Interviewer: How does a small protein grip a surface where greasy side chains lie among charges and exposed backbone groups, all of which must give up water on binding? That is the problem at this site on HipA, a bacterial serine/threonine-protein kinase.

The target sequence is: MRAMEIYYKGMLAGTLKEIHRTQYVFRYDDIYFNDSNKPAISLTLPKNQQEYSSPYLFPVFFNMLSEGVNRTLQCTHLRIDEDDHFGLLAATAQYDTIGALTVKPMVDG

The starting minibinder, 63 residues long, is: NPWEGHLVFSRDELRYQLRQMIRGAEALLEGRFPREAVPAYAADLAESIRFFADAVERYRAAQ

In silico complex, binder last:
């Protein structure tokens, strides 16, 4: 199991867990979830529900990955399998992402 | 619609959601998603577009 924190504009929004390669769980942070001034991170992950489960990496996180040649170069440099989308996200999305989301790998994951 | 009854989204929130939809659409077009996940990702994009259209209408009406 691997986990990372998800930040929206520097605010902790929730936790993304890979239980295994076909089971992902996103849970909004309790404070973020209950703050009506903080937006949902995706139109398909609204804050009317705190926790979401999916057999694949949620599109909102998949869409943070680099595209085309840039993704291939990242995978080569980092020695990460191109199919390891969670691992690539953890390695590349801490500081320099498109949009408002960043990630922080969790210590024990 | 889980967005029914929400106040008008800000322009910045709408721009953020638009960027997410464009990235998702490009990923589908270029075949970047795992093949078995494509139907679910396409459904997610379709739902996002429907919610976005409603949000834009409300934004425009509030201007």
């Amino acid at each position: 199991m691997r986990a990372m924190e998800i930040y929206y504009k520097g605010m902790l929004a929730g936790t993304l867990k890979e239980i295994h390669r076909t089971q992902y769980v996103f849970r909004y942070d309790d404070i973020y979830f209950n703050d009506s001034n903080k937006p949902a991170i995706s139109l398909t992950l609204p804050k009317n529900q705190q926790e979401y489960s999916s057999p694949y990496l949620f599109p909102v996180f998949f869409n943070m990955l680099s595209e085309g040649v840039n993704r291939t170069l990242q995978c080569t440099h980092l020695r990460i399998d191109e199919d390891d989308h969670f691992g690539l996200l953890a390695a590349t999305a801490q500081y320099d992402t498109i949009g408002a989301l960043t990630v922080k790998p969790m210590v024990d994951g | 619609n889980p967005w029914e009854g929400h106040l008008v989204f800000s322009r910045d929130e709408l721009r953020y959601q638009l960027r997410q939809m464009i990235r998702g659409a490009e990923a589908l077009l270029e075949g970047r998603f795992p093949r078995e996940a494509v139907p679910a990702y396409a459904a997610d994009l379709a739902e996002s577009i429907r919610f976005f259209a409603d949000a834009v209408e409300r934004y425009r009406a509030a201007q």

Designer: The structures and binding effects here are all inferred by computation, not observed. Each variant is compared with its parent, the best design up to that point.

Interviewer: Is it correct to say that F52T outperforms the starting design?

Designer: Incorrect; it is predicted to do far worse. F52, on the binder's third helix, rests against target L43. Threonine is shorter and more polar, so it probably cannot cover that leucine, though the variant has no reliable bound model to confirm this.

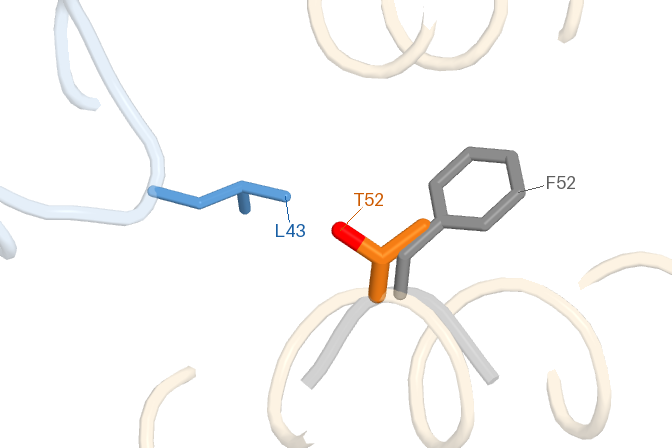
F52T is shown near target L43, with the old side chain in gray, the new one in orange and the target in blue. Throughout, dashed lines are the polar contacts of just the one model drawn; the text follows the consensus of the predictions, so the two can differ.

Interviewer: Is the variant combining P34F and Y41L a poorer binder than the parent?

Designer: Yes, a far poorer one by prediction. In the parent, loop residue P34 meets target H85, while Y41 on the third helix lies against target Y56, P59 and F62 and hydrogen-bonds to the backbone of target L57. Leucine lacks tyrosine's ring and hydroxyl, and replacing proline may loosen the loop. The variant cannot be placed with confidence, and either change could be responsible.

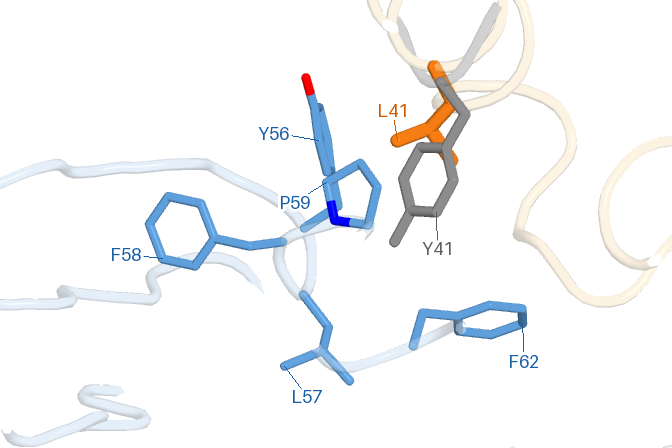
Y41L is laid onto the earlier design's pose beside target Y56, L57, P59 and F62.

Interviewer: Estimate whether E13D improves, impairs or maintains binding.

Designer: It is predicted to improve binding. E13, on the second helix, leans on target P39. Aspartate keeps that contact, packs against and hydrogen-bonds to target Y8, and forms a salt bridge with target K9. The charge is the same, so the shorter reach seems to position it better. Binder Q17 also gains a hydrogen bond to the backbone of target I41, and binder Q20 gains one to target N63. E13D carries forward.

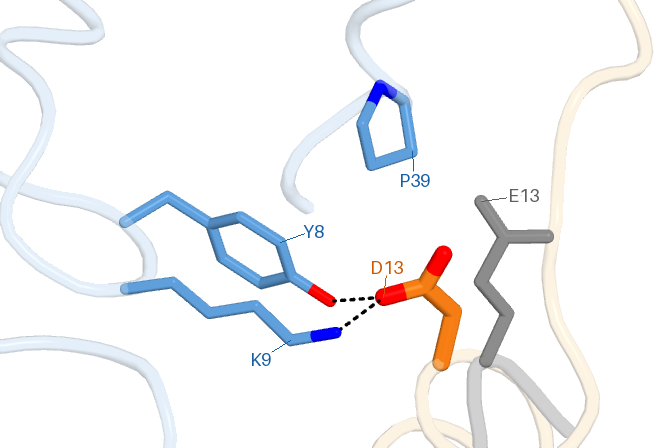
E13D is shown with target Y8, K9 and P39.

Interviewer: True or false: compared with this parent, Y16F alters binding very little.

Designer: False; computed binding improves. Y16, on the second helix, sits against target Y8, A100 and L101, and phenylalanine adds target G99 to those neighbours. The tyrosine hydroxyl has no evident partner on the target, so removing it may let the ring settle more comfortably. Y16F is kept.

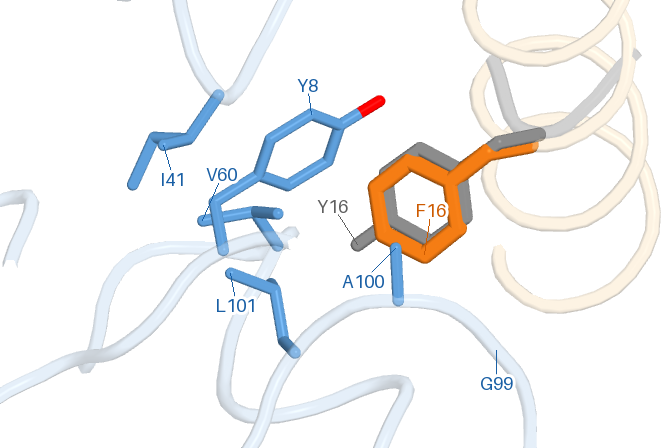
Y16F is shown among target Y8, G99, A100 and L101.

Interviewer: Would it be correct to say that Q20F outperforms the parent?

Designer: No, it is expected to underperform. Q20, on the second helix, contacts target V60 and hydrogen-bonds through its own backbone to target N63. Phenylalanine retains that bond but trades V60 for target N63, M64 and L101. A bulky nonpolar ring apparently suits this spot less well than an amide, despite its new neighbours.

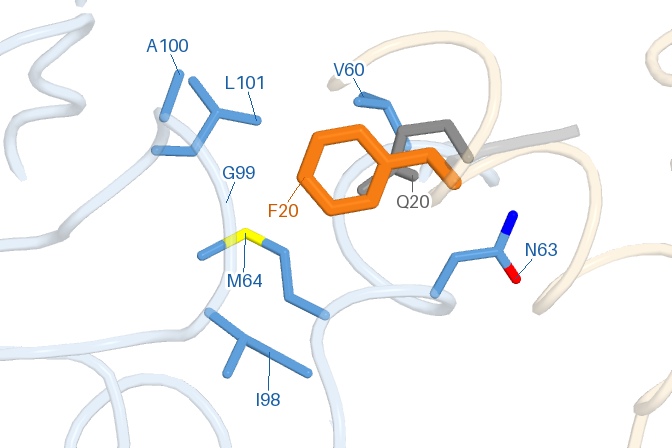
Q20F is shown with target V60, N63, M64 and L101.

Interviewer: Do F9Q and F33N together make a poorer binder?

Designer: Yes, predicted binding is much poorer. Both positions are in binder loops, where F9 covers target P39 and L43, and F33 meets target F62. Polar amides are plausibly poor substitutes against those hydrophobic surfaces. No trustworthy bound arrangement emerges, however, and the two effects cannot be separated.

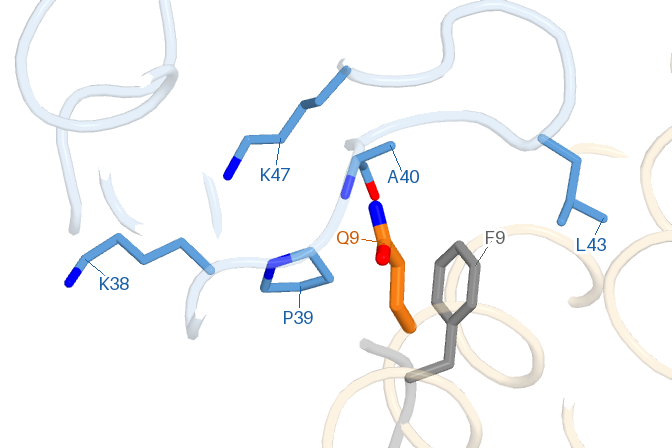
F9Q is laid onto the earlier design's pose near target P39, A40 and L43.

Interviewer: What is your estimate for E36D: improved, impaired or maintained binding?

Designer: Maintained, according to the prediction. This third-helix residue hydrogen-bonds to target Y56 through its backbone both before and after, which probably explains why side-chain length matters little. The parent keeps E36.

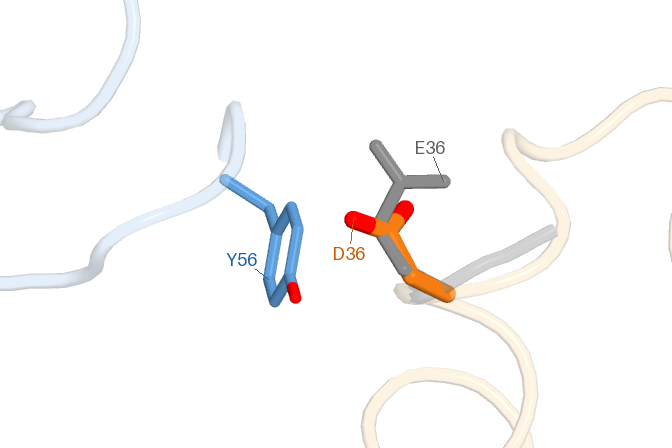
E36D is shown beside target Y56.

Interviewer: True or false: F9L with F51L makes very little difference.

Designer: False; modelled binding improves. In the binder loop, L9 keeps target P39 but lets go of target L43. On the third helix, L51 touches that same L43, as F51 does in the parent. Binder P2 also loses target P46, and binder W3 loses target A40. These contacts do not explain the gain, and neither change can take the credit alone. Both carry forward.

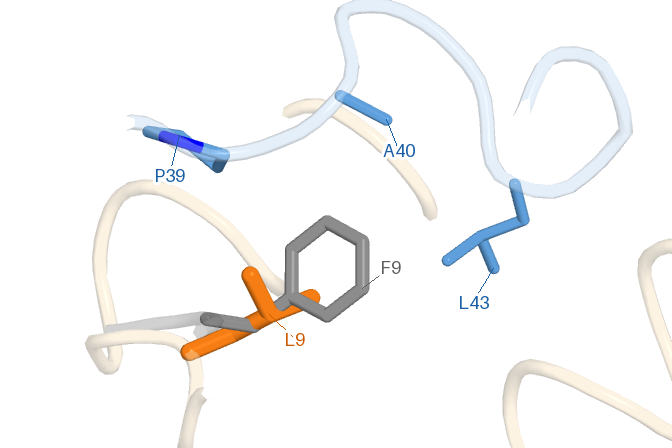
F9L is shown with target P39, A40 and L43.

Interviewer: Is it correct that F16W outperforms this parent?

Designer: Incorrect; it is predicted to bind less well. Tryptophan keeps target Y8, A100 and L101 and reaches target G99, which F16 does not in this parent's model. But nearby binder Q20 loses its contact with target V60 and its side-chain hydrogen bond to target N63, and binder R23 loses its salt bridge to target E67. The larger ring may nudge the second helix out of place.

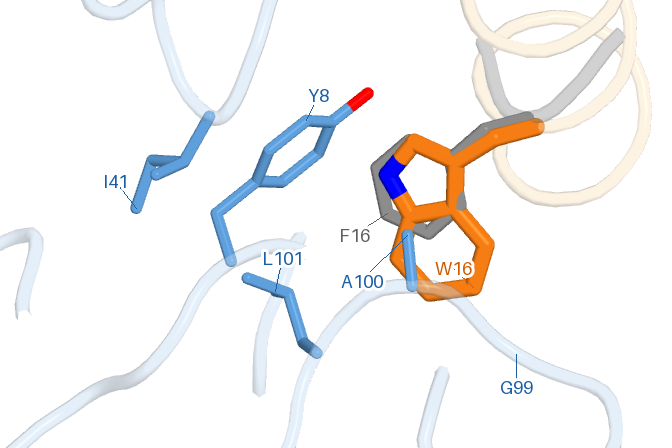
F16W is shown among target Y8, G99, A100 and L101.

Interviewer: Is L51V a poorer binder than the parent?

Designer: No, it is computed to be about equivalent. Valine still reaches target L43 from the third helix, and binder P34 picks up target F62. A smaller hydrophobic side chain seems sufficient, but without a clear advantage, L51 stays.

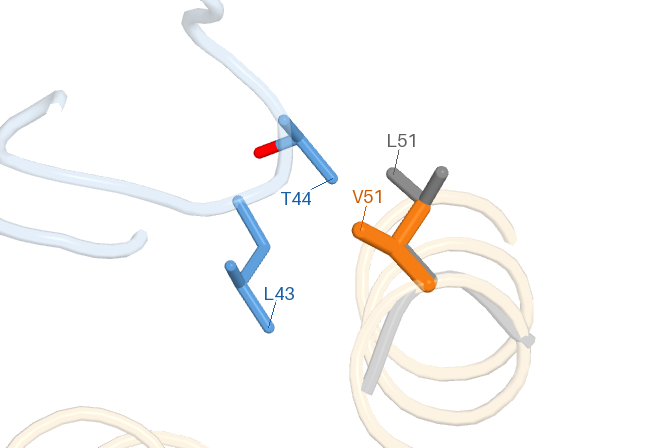
L51V is shown beside target L43 and T44.

Interviewer: Estimate the effect of Q20N together with F33T.

Designer: They are expected to improve binding. On the second helix, N20 preserves glutamine's contact with target V60 and its hydrogen bonds to target N63. It also nestles against N63 and hydrogen-bonds to the V60 backbone. In the loop, T33 only grazes target F62, which binder P34 now contacts, while binder R23 loses its salt bridge to target E67. The shorter amide is a plausible source of the gain, but neither change is isolated. Both enter the parent.

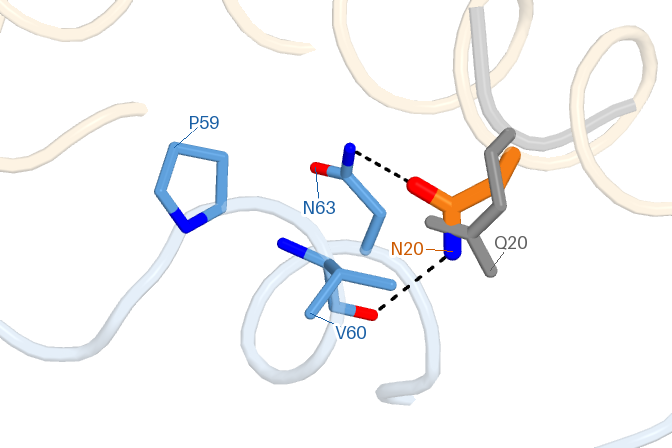
Q20N is shown with target P59, V60 and N63.

Interviewer: True or false: D44S has very little effect on binding.

Designer: True, as predicted here. D44, on the third helix, hydrogen-bonds to target T44 and packs against it and target P59. Serine scarcely reaches either, and binder L9 loses target P39. The contacts do not show why this costs so little, though aspartate's bond may only just repay the cost of shedding water. D44 stays.

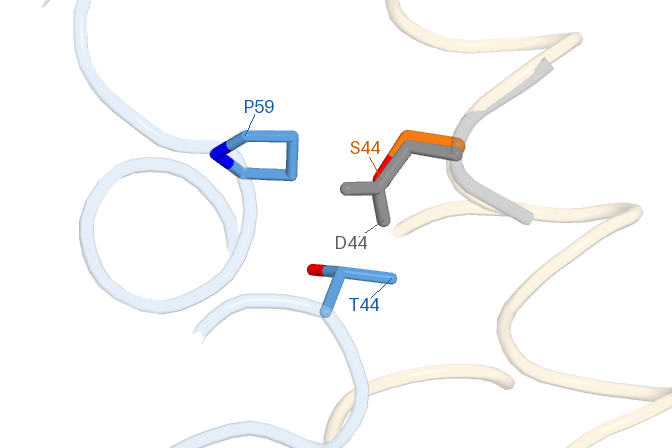
D44S is shown beside target T44 and P59.

Interviewer: Is it fair to say that S48L outperforms the parent?

Designer: No, predicted performance is on par. S48, on the third helix, only brushes target L43 and T44. Leucine packs against both, but binder F52 loses its contact with L43. One hydrophobic contact may simply replace another, and the change is not kept.

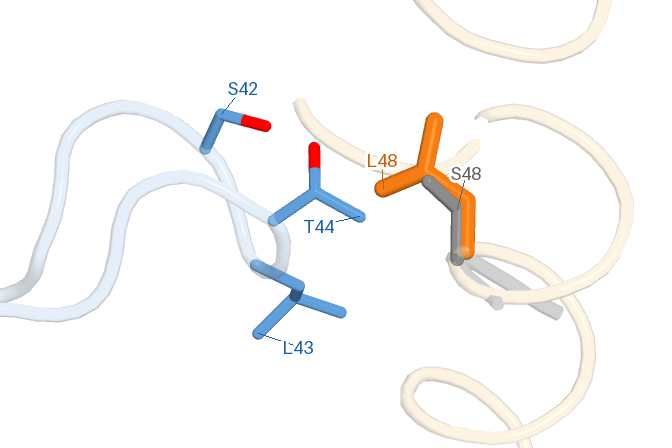
S48L is shown with target S42, L43 and T44.

Interviewer: Does N1F make a poorer binder?

Designer: No, an equivalent one in the model. Neither side chain makes a lasting target contact from the binder's amino terminus, so the ring presumably has nothing to cover. N1 remains.

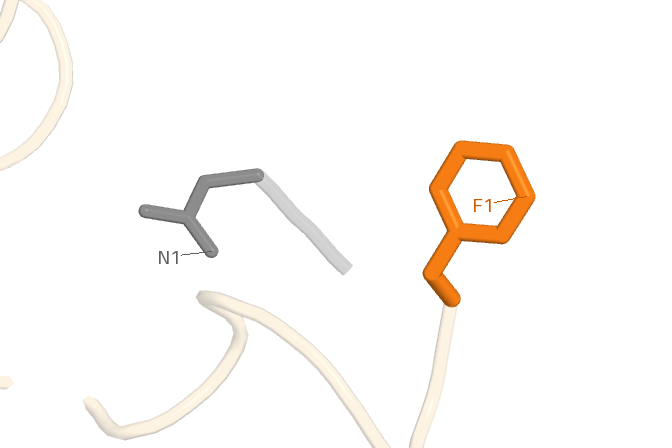
N1F is shown with the old binder laid onto the new pose and no target residue close enough to draw.

Interviewer: Would you expect E47F to improve, impair or maintain binding?

Designer: It is expected to maintain it. Glutamate and phenylalanine both rest on target T44 from the third helix, suggesting that this contact does not depend on charge. The parent is unchanged.

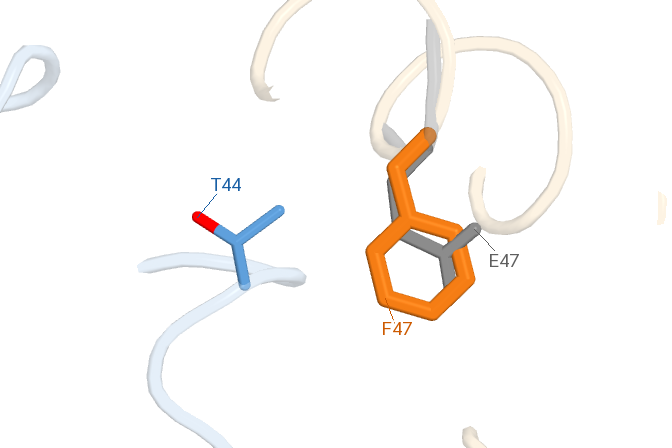
E47F is shown beside target T44.

Interviewer: True or false: E47I alters binding very little.

Designer: True; computed binding is about the same. Isoleucine also contacts target T44. With acidic, aromatic and branched side chains faring alike, this position looks permissive, and E47 stays.

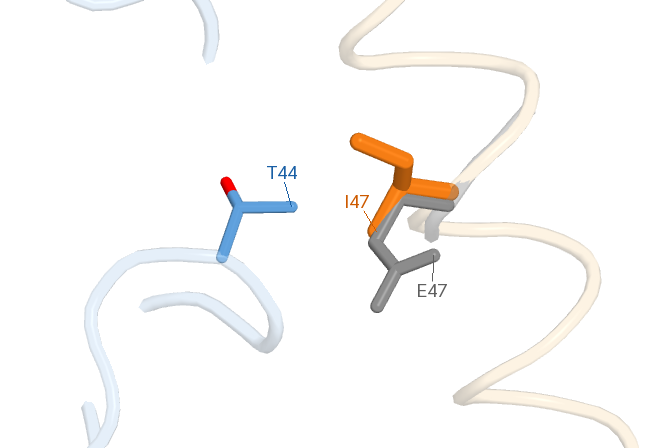
E47I is shown beside target T44.

Interviewer: Is it correct that D12E with T33L outperforms the parent?

Designer: Incorrect; the prediction puts them level. On the second helix, E12 forms a salt bridge with target K9, which D12 hardly reaches. In the loop, L33 makes fuller contact with target F62 than threonine does, and binder R19 gains a hydrogen bond to the backbone of target I98. However, binder L9 loses target P39, and binder P34 loses target F62. The gains and losses may cancel, and neither change is kept.

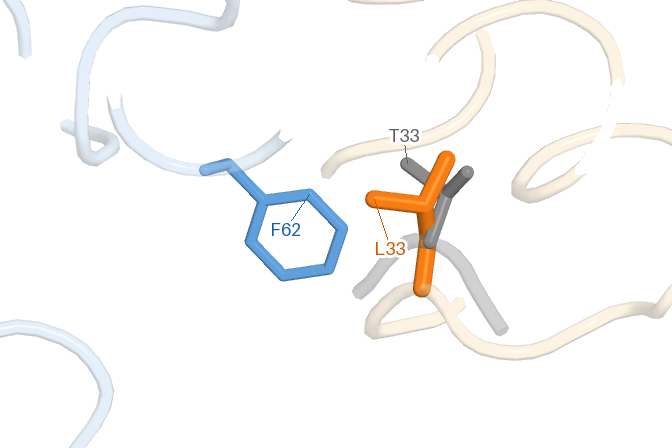
T33L is shown beside target F62.

Interviewer: Which design is best overall?

Designer: The one carrying F9L, E13D, Y16F, Q20N, F33T and F51L. It is predicted to bind far better than the start, and its interface is modelled with confidence.

Its sequence is: NPWEGHLVLSRDDLRFQLRNMIRGAEALLEGRTPREAVPAYAADLAESIRLFADAVERYRAAQ

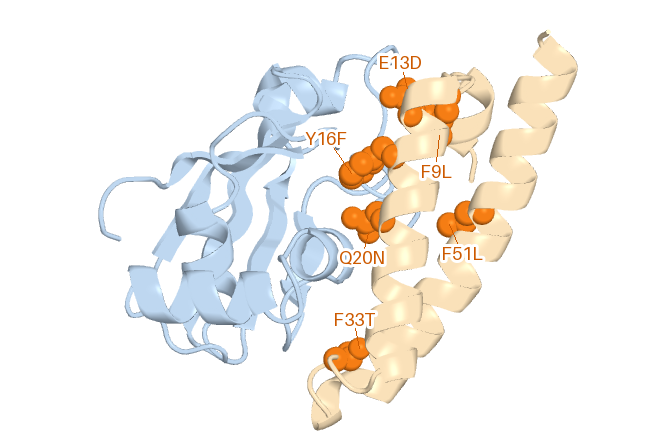
The whole final complex shows the target in pale blue and the binder in pale orange, with side chains that differ from the start as orange spheres.

Interviewer: What does this target want from a binder?

Designer: On the second helix, the predictions favor closely sized side chains. These are a short acid at 13 for target Y8 and K9, and phenylalanine at 16 against target Y8 and G99 through L101. An amide suits position 20, facing target V60 and N63, with asparagine favored when paired with T33. Binder Q17 and R23 supply hydrogen bonds to the target backbone, although no variant tests them.

On the third helix, the predictions favor hydrophobic cover for target L43, from phenylalanine at 52 and leucine or valine at 51. They also support keeping binder P34 and Y41 near target F62, and a hydrophobic residue at 9 for target P39, though that evidence comes from paired changes. Binder positions 1, 36, 44, 47 and 48 tolerate the substitutions tried.

The choices to avoid, on these predictions, are threonine at 52, tryptophan at 16, phenylalanine at 20, polar amides at both 9 and 33, and P34F combined with Y41L. An added contact alone does not promise better predicted binding, because it can come at the expense of another.